Editing a nanobody against the damage-inducible protein DinB

A loop tryptophan, with a broad indole ring for a partner to lean on, was the landmark of this site on DinB, a damage-inducible protein from Acidobacteriota. The site also took in helices bearing histidines and hydrophobic side chains, and a strand with two adjacent phenylalanines.

The target sequence was: MRIADTLLPEWDHELAVTRRVVERIPDEKLDWKPHEKSWTLRQLATHLVGIPGWMPMIIEKDRADLAAGDANAISSPAESRAELVRRFGEYAAAARTALAGADNATLLAPWSLRNGATTFFTMPRAGVLRGFIFSHMIHHRAQLAVYLRLLDVPVPSIYGPSADESGS

The starting nanobody (VHH) was: QVQLQESGGGLVQAGGSLRLSCKASGIIDGLQFMTWYRQAPGKERELVALININMGTKTVDSVKGRFTISRDNVQNTVYLEMNNLKPEDTAVYYCNALFFLATGQYWGQGTQVTVSS

Structure prediction before any mutation:
């Protein structure tokens, strides 16, 4: 059985849920933050939406090099909810294509994060996908749901009902 | 935004010791790597030591056994303990913070270390 075949149903589910949360972002509050030590809504949402954008680079290359500008476009601050939703759709689709094409040899092979001559880590791609993509997206989506609550925006159901939405 | 403040540089005789500090403040959630670089006059910045909060430390061969990187999680401060200093260690030392998958890298303004022969 391919590792990718076990991940694709999870990917589809988690991205669909994440999209519903991103679609609730209020444009007029993008510069709001809950605390001086917290990201603004713009910063958090830009980061969350960008996470799937890393997937093709993780799967299709053996490294990312920050000194070479890998990921600069992914990190650019978004101007609106419409832009966030558009980016998320594009990144999610490209990520799904890369994941669907990945064999076990690829996913078990090492991948590195670098900045020029500095290697920050090397680990199997499957570990990078689990920790820095799947779990990381879920973590920041949870933060976004709290931001929405604090802004009096209805929060969608996630793994069960919310105060604003019955679950399935 | 993250602010990084280096301190502890200065003039020291060869064979001496210094302790550099880098305090991180501001939005530090998700910080994964803190790194010391150095830049001698006319040279490019080079890695000295790196600490991954979850995966340990790394130092370059030229300073191995002499320099040690460590972290104080309570004060959000990373240290570079420099022992048996040599004139070749003379440089501006920079702290760098990296948030993987986030807004990239942040740099301090640097602290001068001068080792006299």

Residues are numbered sequentially along each chain, with no antibody scheme. All structures and shifts in binding came from prediction, and none was measured.

In the starting model, the binder's CDR3 set Phe100 and Leu101 against target Trp54 and Phe132. In CDR1, Ile27 lay on the target's loop at Ser38 and Trp39, and Phe33 met target Phe120 and Phe121. Each mutant was made from and compared with the best design up to that point, called the parent sequence.

The first mutant, Q105N, sent computed binding far down. Gln105, in the binder's CDR3, had formed a hydrogen bond with target Asn115, while the mutant could not be placed reliably on the target. Asparagine keeps the amide but is one methylene shorter, so it may have lacked the reach this position needed.

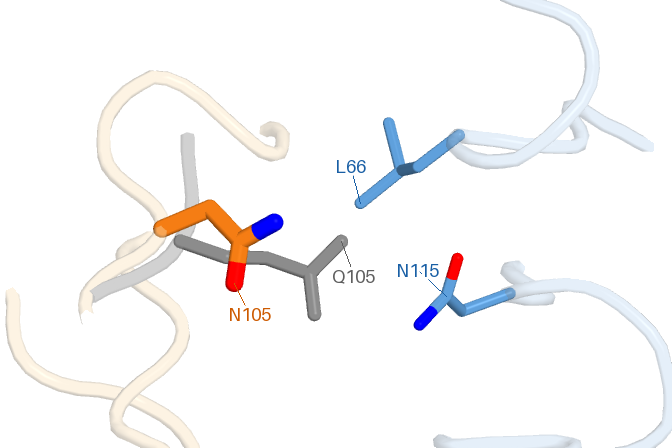
Q105N overlaid on the parent pose near target Leu66 and Asn115, with the old side chain in gray, the new one in orange and target residues in blue. These views use one predicted model apiece and draw its polar contacts as dashes; some don't hold up in repeat predictions, and the text doesn't count them.

With G26N/F100Y, computed binding went down. Binder Gly26 in CDR1 had no regular partner, whereas Phe100 had nestled among target Trp54, Trp111, Leu113, Phe121 and Phe132. The mutant's placement was uncertain. A hydroxyl could have been costly to bury in such hydrophobic surroundings, or losing glycine could have strained CDR1, and the pair did not separate these possibilities.

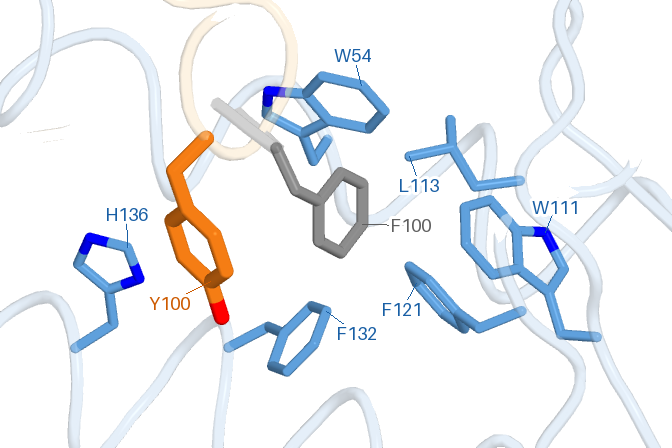
F100Y among target Trp54, Trp111, Leu113, Phe121, Phe132 and His136.

Q32E lowered computed binding sharply. Gln32 in the binder's CDR1 had only grazed target Phe132, and the glutamate version gave no dependable model of the complex. The edit added a negative charge with almost no change in shape, but so slight a contact did not explain so large a loss.

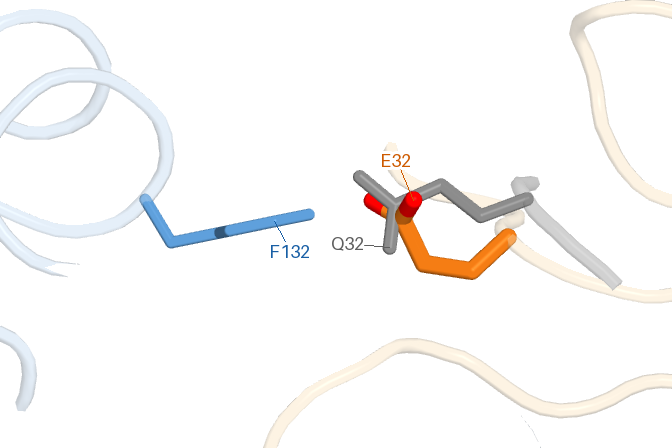
Q32E superimposed on the parent pose beside target Phe132.

Computed binding went up with T103A/Q105F, and this mutant became the parent sequence. In the binder's CDR3, Thr103 had made no lasting contact, but Ala103 sat against target Trp39 and His47. Phe105 gave up glutamine's hydrogen bond to target Asn115 and rested against that residue and Leu66 instead. A small methyl group and a long nonpolar side chain plausibly suited their respective surfaces, though neither edit could be credited alone.

Other contacts shifted too. Binder Phe100 left target Trp54 and Leu113 and picked up His136, binder Ala102 reached target Trp54, and binder Leu50 lost touch with target Phe120.

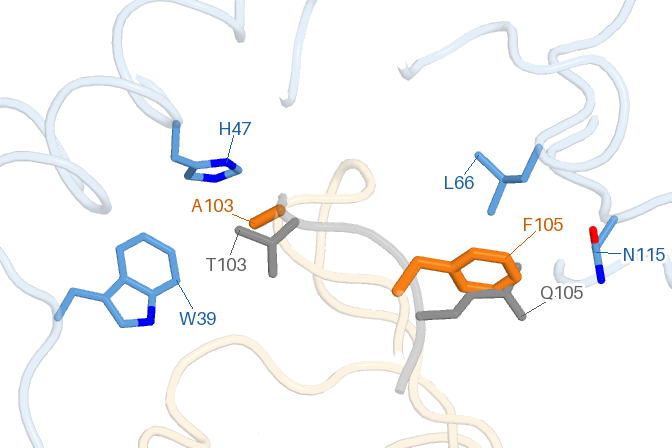
T103A/Q105F with target Trp39, His47, Leu66 and Asn115.

D29S brought a steep fall in computed binding and left no trustworthy pose. In the parent sequence, Asp29 of CDR1 had a backbone hydrogen bond to target Trp39. Serine could in principle make the same bond, so that contact did not account for the result. Perhaps the aspartate side chain helped hold the loop in shape.

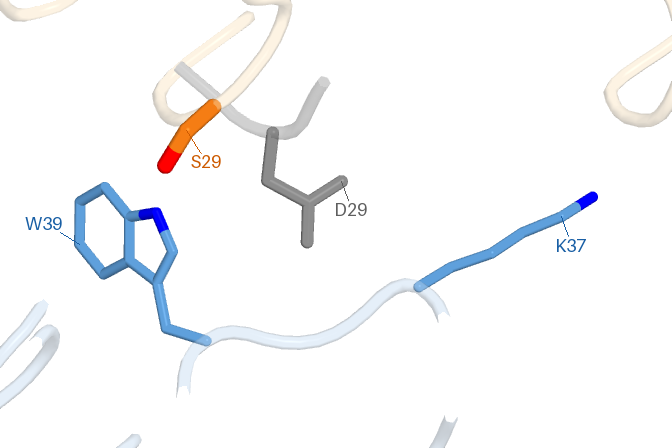
D29S next to target Lys37 and Trp39.

For F33L/L98F, computed binding dropped a long way. Binder Phe33 had lain against target Phe120 and Phe121, and Leu98 in CDR3 against target Leu66 and Phe120. The mutant had no convincing fit. Exchanging the ring and the branched chain preserved overall hydrophobicity, which suggested that shape mattered at one or both positions around target Phe120.

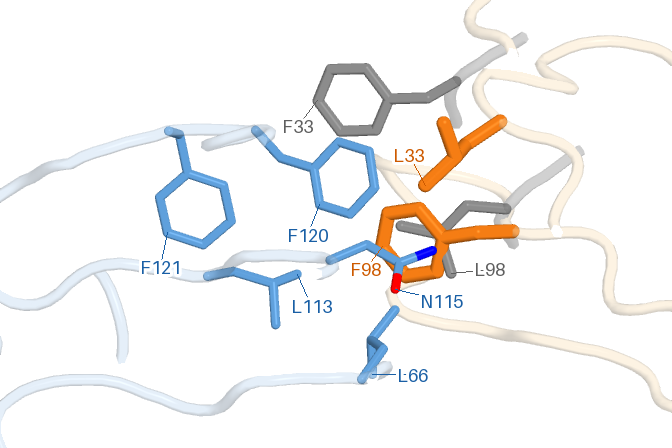
F33L/L98F with target Leu66, Leu113, Asn115, Phe120 and Phe121.

Q32K/L101F pushed computed binding far down. Binder Gln32 had brushed target Phe121 and Phe132, while Leu101 had been lodged among target Ile51, Trp54, Phe132 and His136. No reliable contacts could be read from the mutant. A rigid phenyl ring may have been too bulky for leucine's place, although the new positive charge in CDR1 could also have contributed.

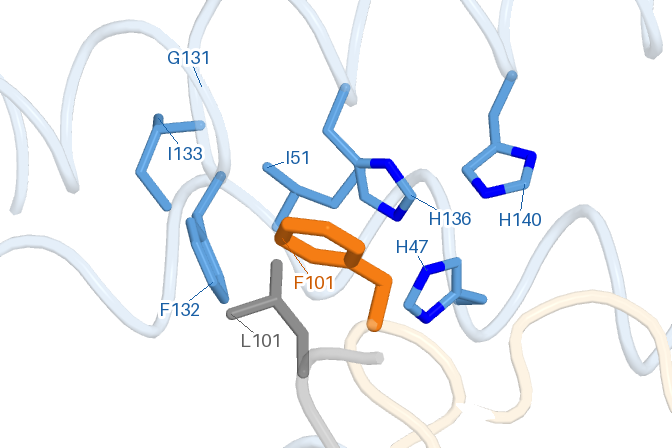
L101F overlaid on the parent pose near target His47, Ile51, Phe132 and His136.

The K58S/A102V mutant showed a large decline in computed binding, with its position on the target unresolved. Lys58 in the binder's CDR2 had only skimmed target Thr119. Ala102 in CDR3 had touched target Trp54 and made a backbone hydrogen bond to target Ser75. Such a close approach may have left little room for a branched valine, but that edit was not tested alone.

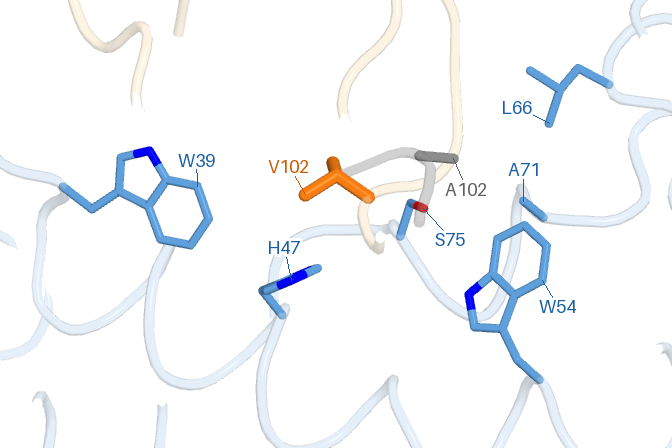
A102V placed on the parent pose near target Trp54, Leu66, Ala71 and Ser75.

Computed binding fell heavily with I27M/F33M. Both edits removed CDR1 contacts, those of Ile27 with target Ser38 and Trp39 and those of Phe33 with target Phe120 and Phe121, and no clear binding mode emerged. Methionine is hydrophobic but flexible, so it may have been a poor substitute for the compact branch, the flat ring or both.

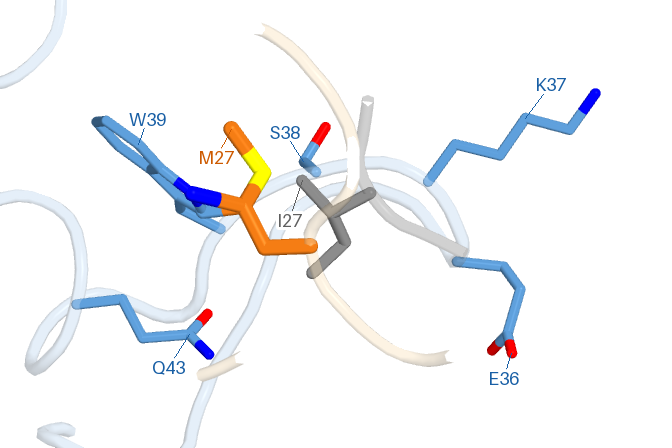
I27M beside target Lys37, Ser38, Trp39 and Gln43.

G30E/Q32E raised computed binding, and both edits were carried into the parent sequence. Binder Gly30 had lacked a steady contact, whereas Glu30 lay along target Trp39 and hydrogen-bonded to target His136 and His140. Glutamate seemed well matched here, with methylenes to cover the indole and a carboxylate to accept bonds from histidines.

Binder Gln32 had lightly touched target Phe121 and Phe132, and Glu32 kept only the slight contact with Phe132. Since Q32E alone had hurt the starting design, Glu30 was the likelier source of the gain. That remained an inference, because G30E was never isolated and CDR3 had changed in between.

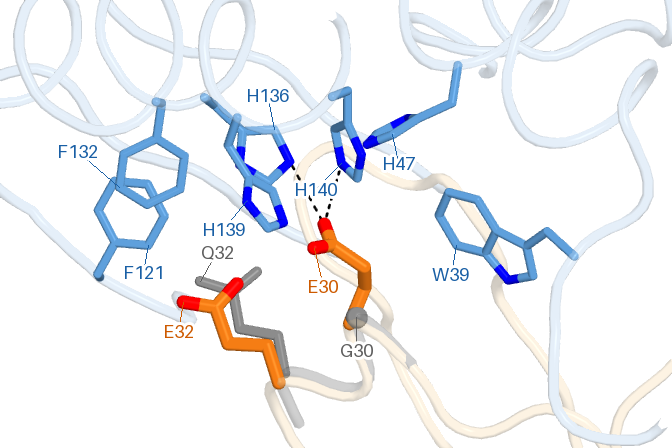
G30E/Q32E with target Trp39, Phe132, His136 and His140.

With E30S/L101Y, computed binding went down sharply and the complex could not be modelled with confidence. Serine was probably too short to reproduce binder Glu30's contacts with target Trp39, His136 and His140. Tyrosine also brought bulk and a hydroxyl to where binder Leu101 had met target Ile51, Trp54 and Phe132. Either edit might have been enough.

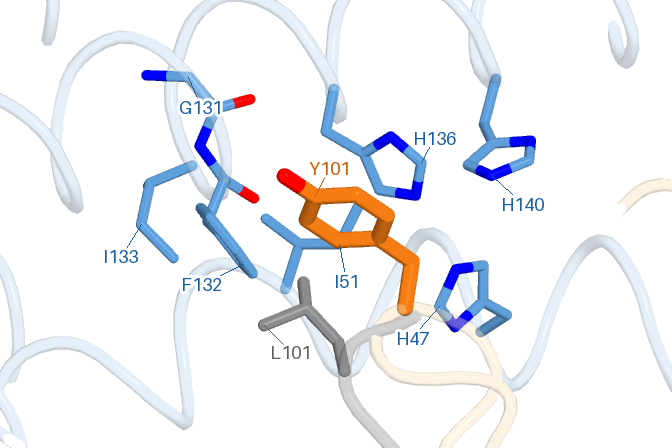
L101Y superimposed on the parent pose near target His47, Ile51, Phe132 and His136.

F100V moved computed binding up and gave the next parent sequence. By this stage binder Phe100 had been resting on target Phe132 and His136, and Val100 kept those same partners. The contacts therefore did not explain the gain, though this single edit showed that the ring was dispensable in this background. A compact nonpolar side chain may have fitted more easily, consistent with the earlier loss in the mutant carrying tyrosine here.

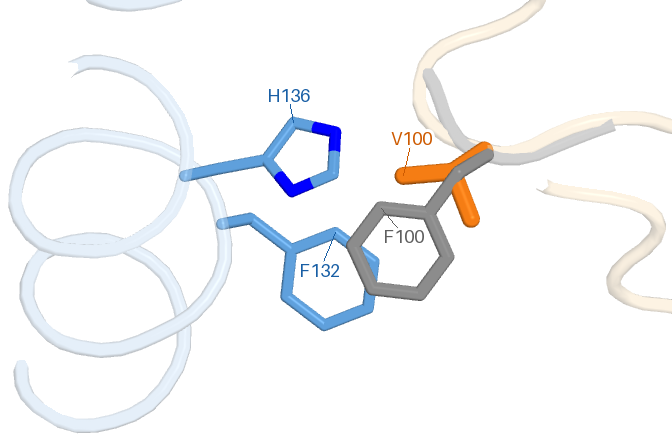
F100V against target Phe132 and His136.

N54Y took computed binding down. Neither asparagine nor tyrosine at this CDR2 position made a persistent contact with the target. Elsewhere, the binder's framework residue Tyr37 lost a hydrogen bond to target Asn115. That hinted at an indirect shift in how the nanobody sat, but the local contacts offered no cause.

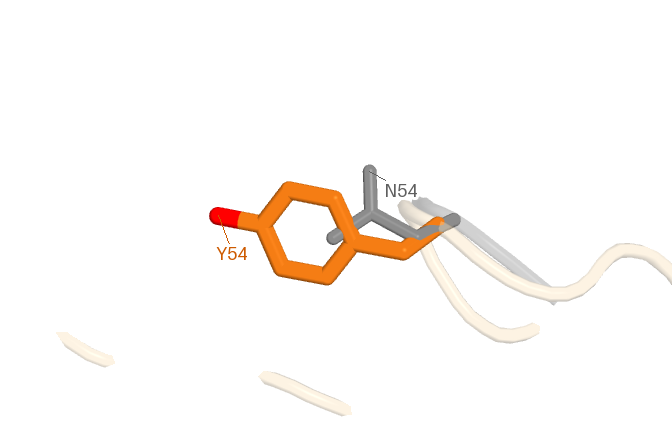
N54Y on the binder, with no target residue near enough to be drawn.

After I27Q/F33L, computed binding was far lower. Binder Ile27 had covered target Lys37, Ser38 and Trp39, and Gln27 traded that packing for a hydrogen bond to target Gln43. Binder Leu33 still reached target Phe120 but no longer Phe121. Binder Glu30 exchanged its bond to target His136 for bonds to His139 and Gln143, and binder Ala102 gained contact with target Leu66. The new polar contacts apparently did not make up for the lost packing, though the blame could not be divided between the edits.

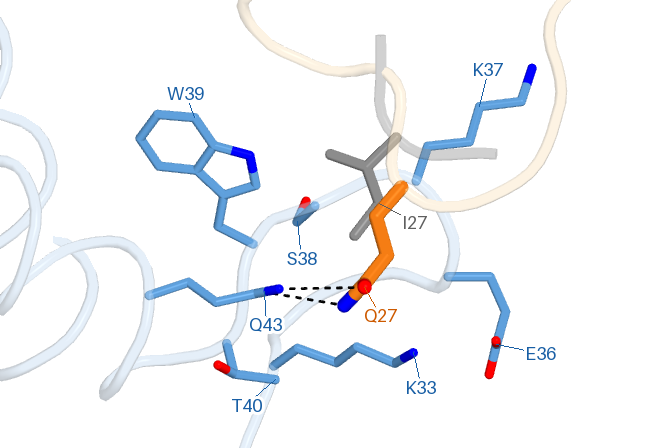
I27Q near target Lys37, Ser38, Trp39 and Gln43.

L101Y/F105V cut computed binding severely and yielded no credible pose. In the parent's CDR3, Leu101 had fitted against target Ile51, Trp54 and Phe132, and Phe105 against target Leu66 and Asn115. Tyrosine may have crowded the first spot while valine fell short of the second. Each aromatic replacement of Leu101 had coincided with a large loss, but always alongside another edit.

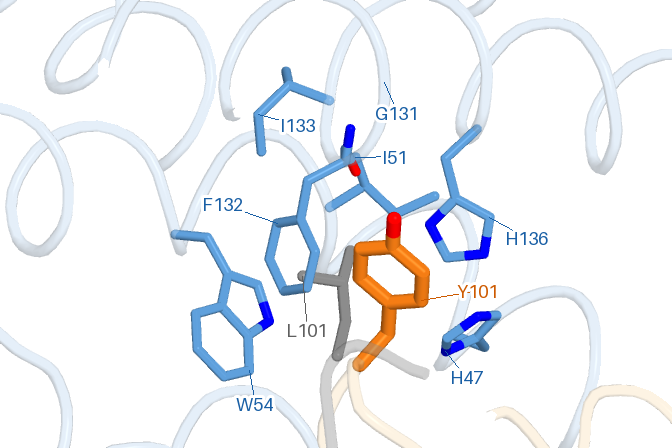
L101Y among target Ile51, Trp54, Phe132 and His136.

Computed binding went down with F105Y. Binder Tyr105 formed a hydrogen bond to target Asn115 in place of phenylalanine's packing against Leu66 and Asn115, and binder Tyr37 lost its own bond to that asparagine. Since only a hydroxyl had been added, it may have drawn the ring away from target Leu66 and competed with the framework tyrosine.

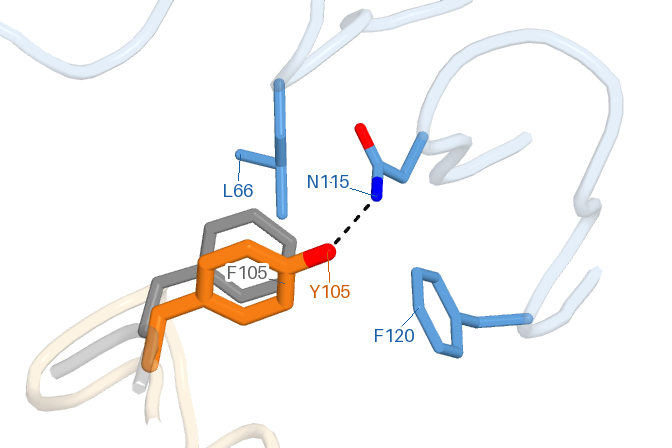
F105Y with target Leu66, Asn115 and Phe120.

L50M/L101D drove computed binding far down, leaving the binding mode undefined. Leu50 in the binder's CDR2 had been in contact with target Phe120 in this parent, and Leu101 with target Ile51, Trp54 and Phe132. Burying a charged aspartate among those hydrophobic residues was the more obvious liability, although a cost from methionine could not be excluded.

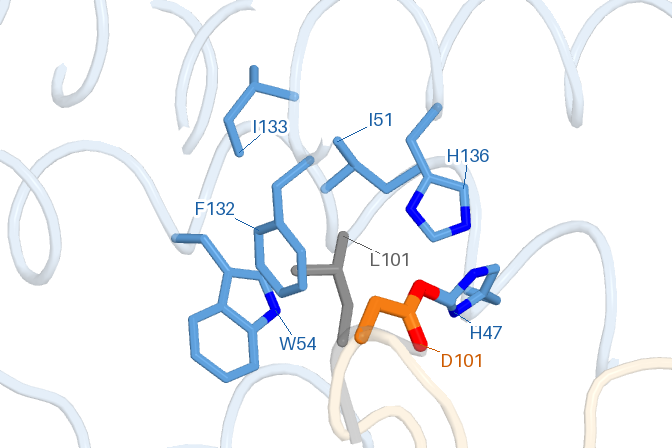
L101D among target Ile51, Trp54, Phe132 and Ile133.

The best design overall carried G30E/Q32E/F100V/T103A/Q105F. Its computed binding was far above that of the starting nanobody, and its interface was predicted with moderate confidence.

Its sequence was: QVQLQESGGGLVQAGGSLRLSCKASGIIDELEFMTWYRQAPGKERELVALININMGTKTVDSVKGRFTISRDNVQNTVYLEMNNLKPEDTAVYYCNALFVLAAGFYWGQGTQVTVSS

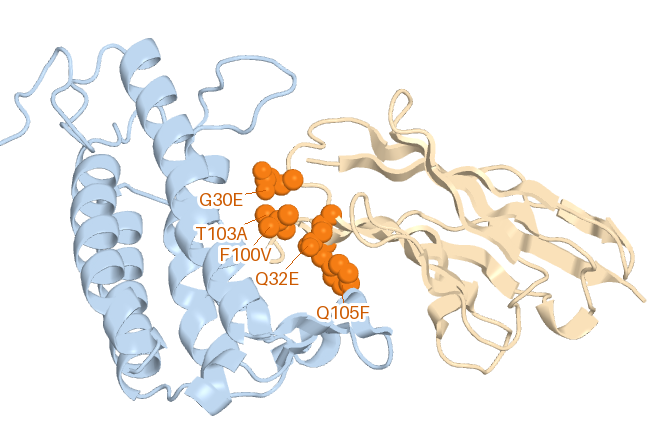
The whole final complex, with the target in pale blue, the binder in pale orange and the side chains that differ from the start as orange spheres.

Taken together, the predictions favored a nonpolar CDR3 with closely matched side-chain sizes. That meant a compact Val100 on target Phe132 and His136, Leu101 against target Ile51, Trp54 and Phe132, a small Ala102 by target Trp54 and Ser75, and Ala103 on target Trp39 and His47. At binder position 105 they preferred a plain phenyl ring against target Leu66 and Asn115.

In CDR1 they favored a branched Ile27 on the target's Trp39 loop and a Glu30 reaching past that tryptophan to the target histidines, with Asp29 retained. Binder Glu32 was favored only in a design that also had Glu30. The target's strand region was served by binder Phe33, Leu50 and Leu98 around target Phe120, by binder Leu47 on target Thr118, and by hydrogen bonds from binder Tyr37 and Lys58.

The predictions went against asparagine or tyrosine at binder position 105, serine at 29 and tyrosine at 54. With less certainty, because the edits came in pairs, they also went against aromatic or charged residues at 101, valine at 102, and replacing Ile27 or Phe33. Where a mutant traded fitted hydrophobic packing for a new hydrogen bond, the predictions favored keeping the packing.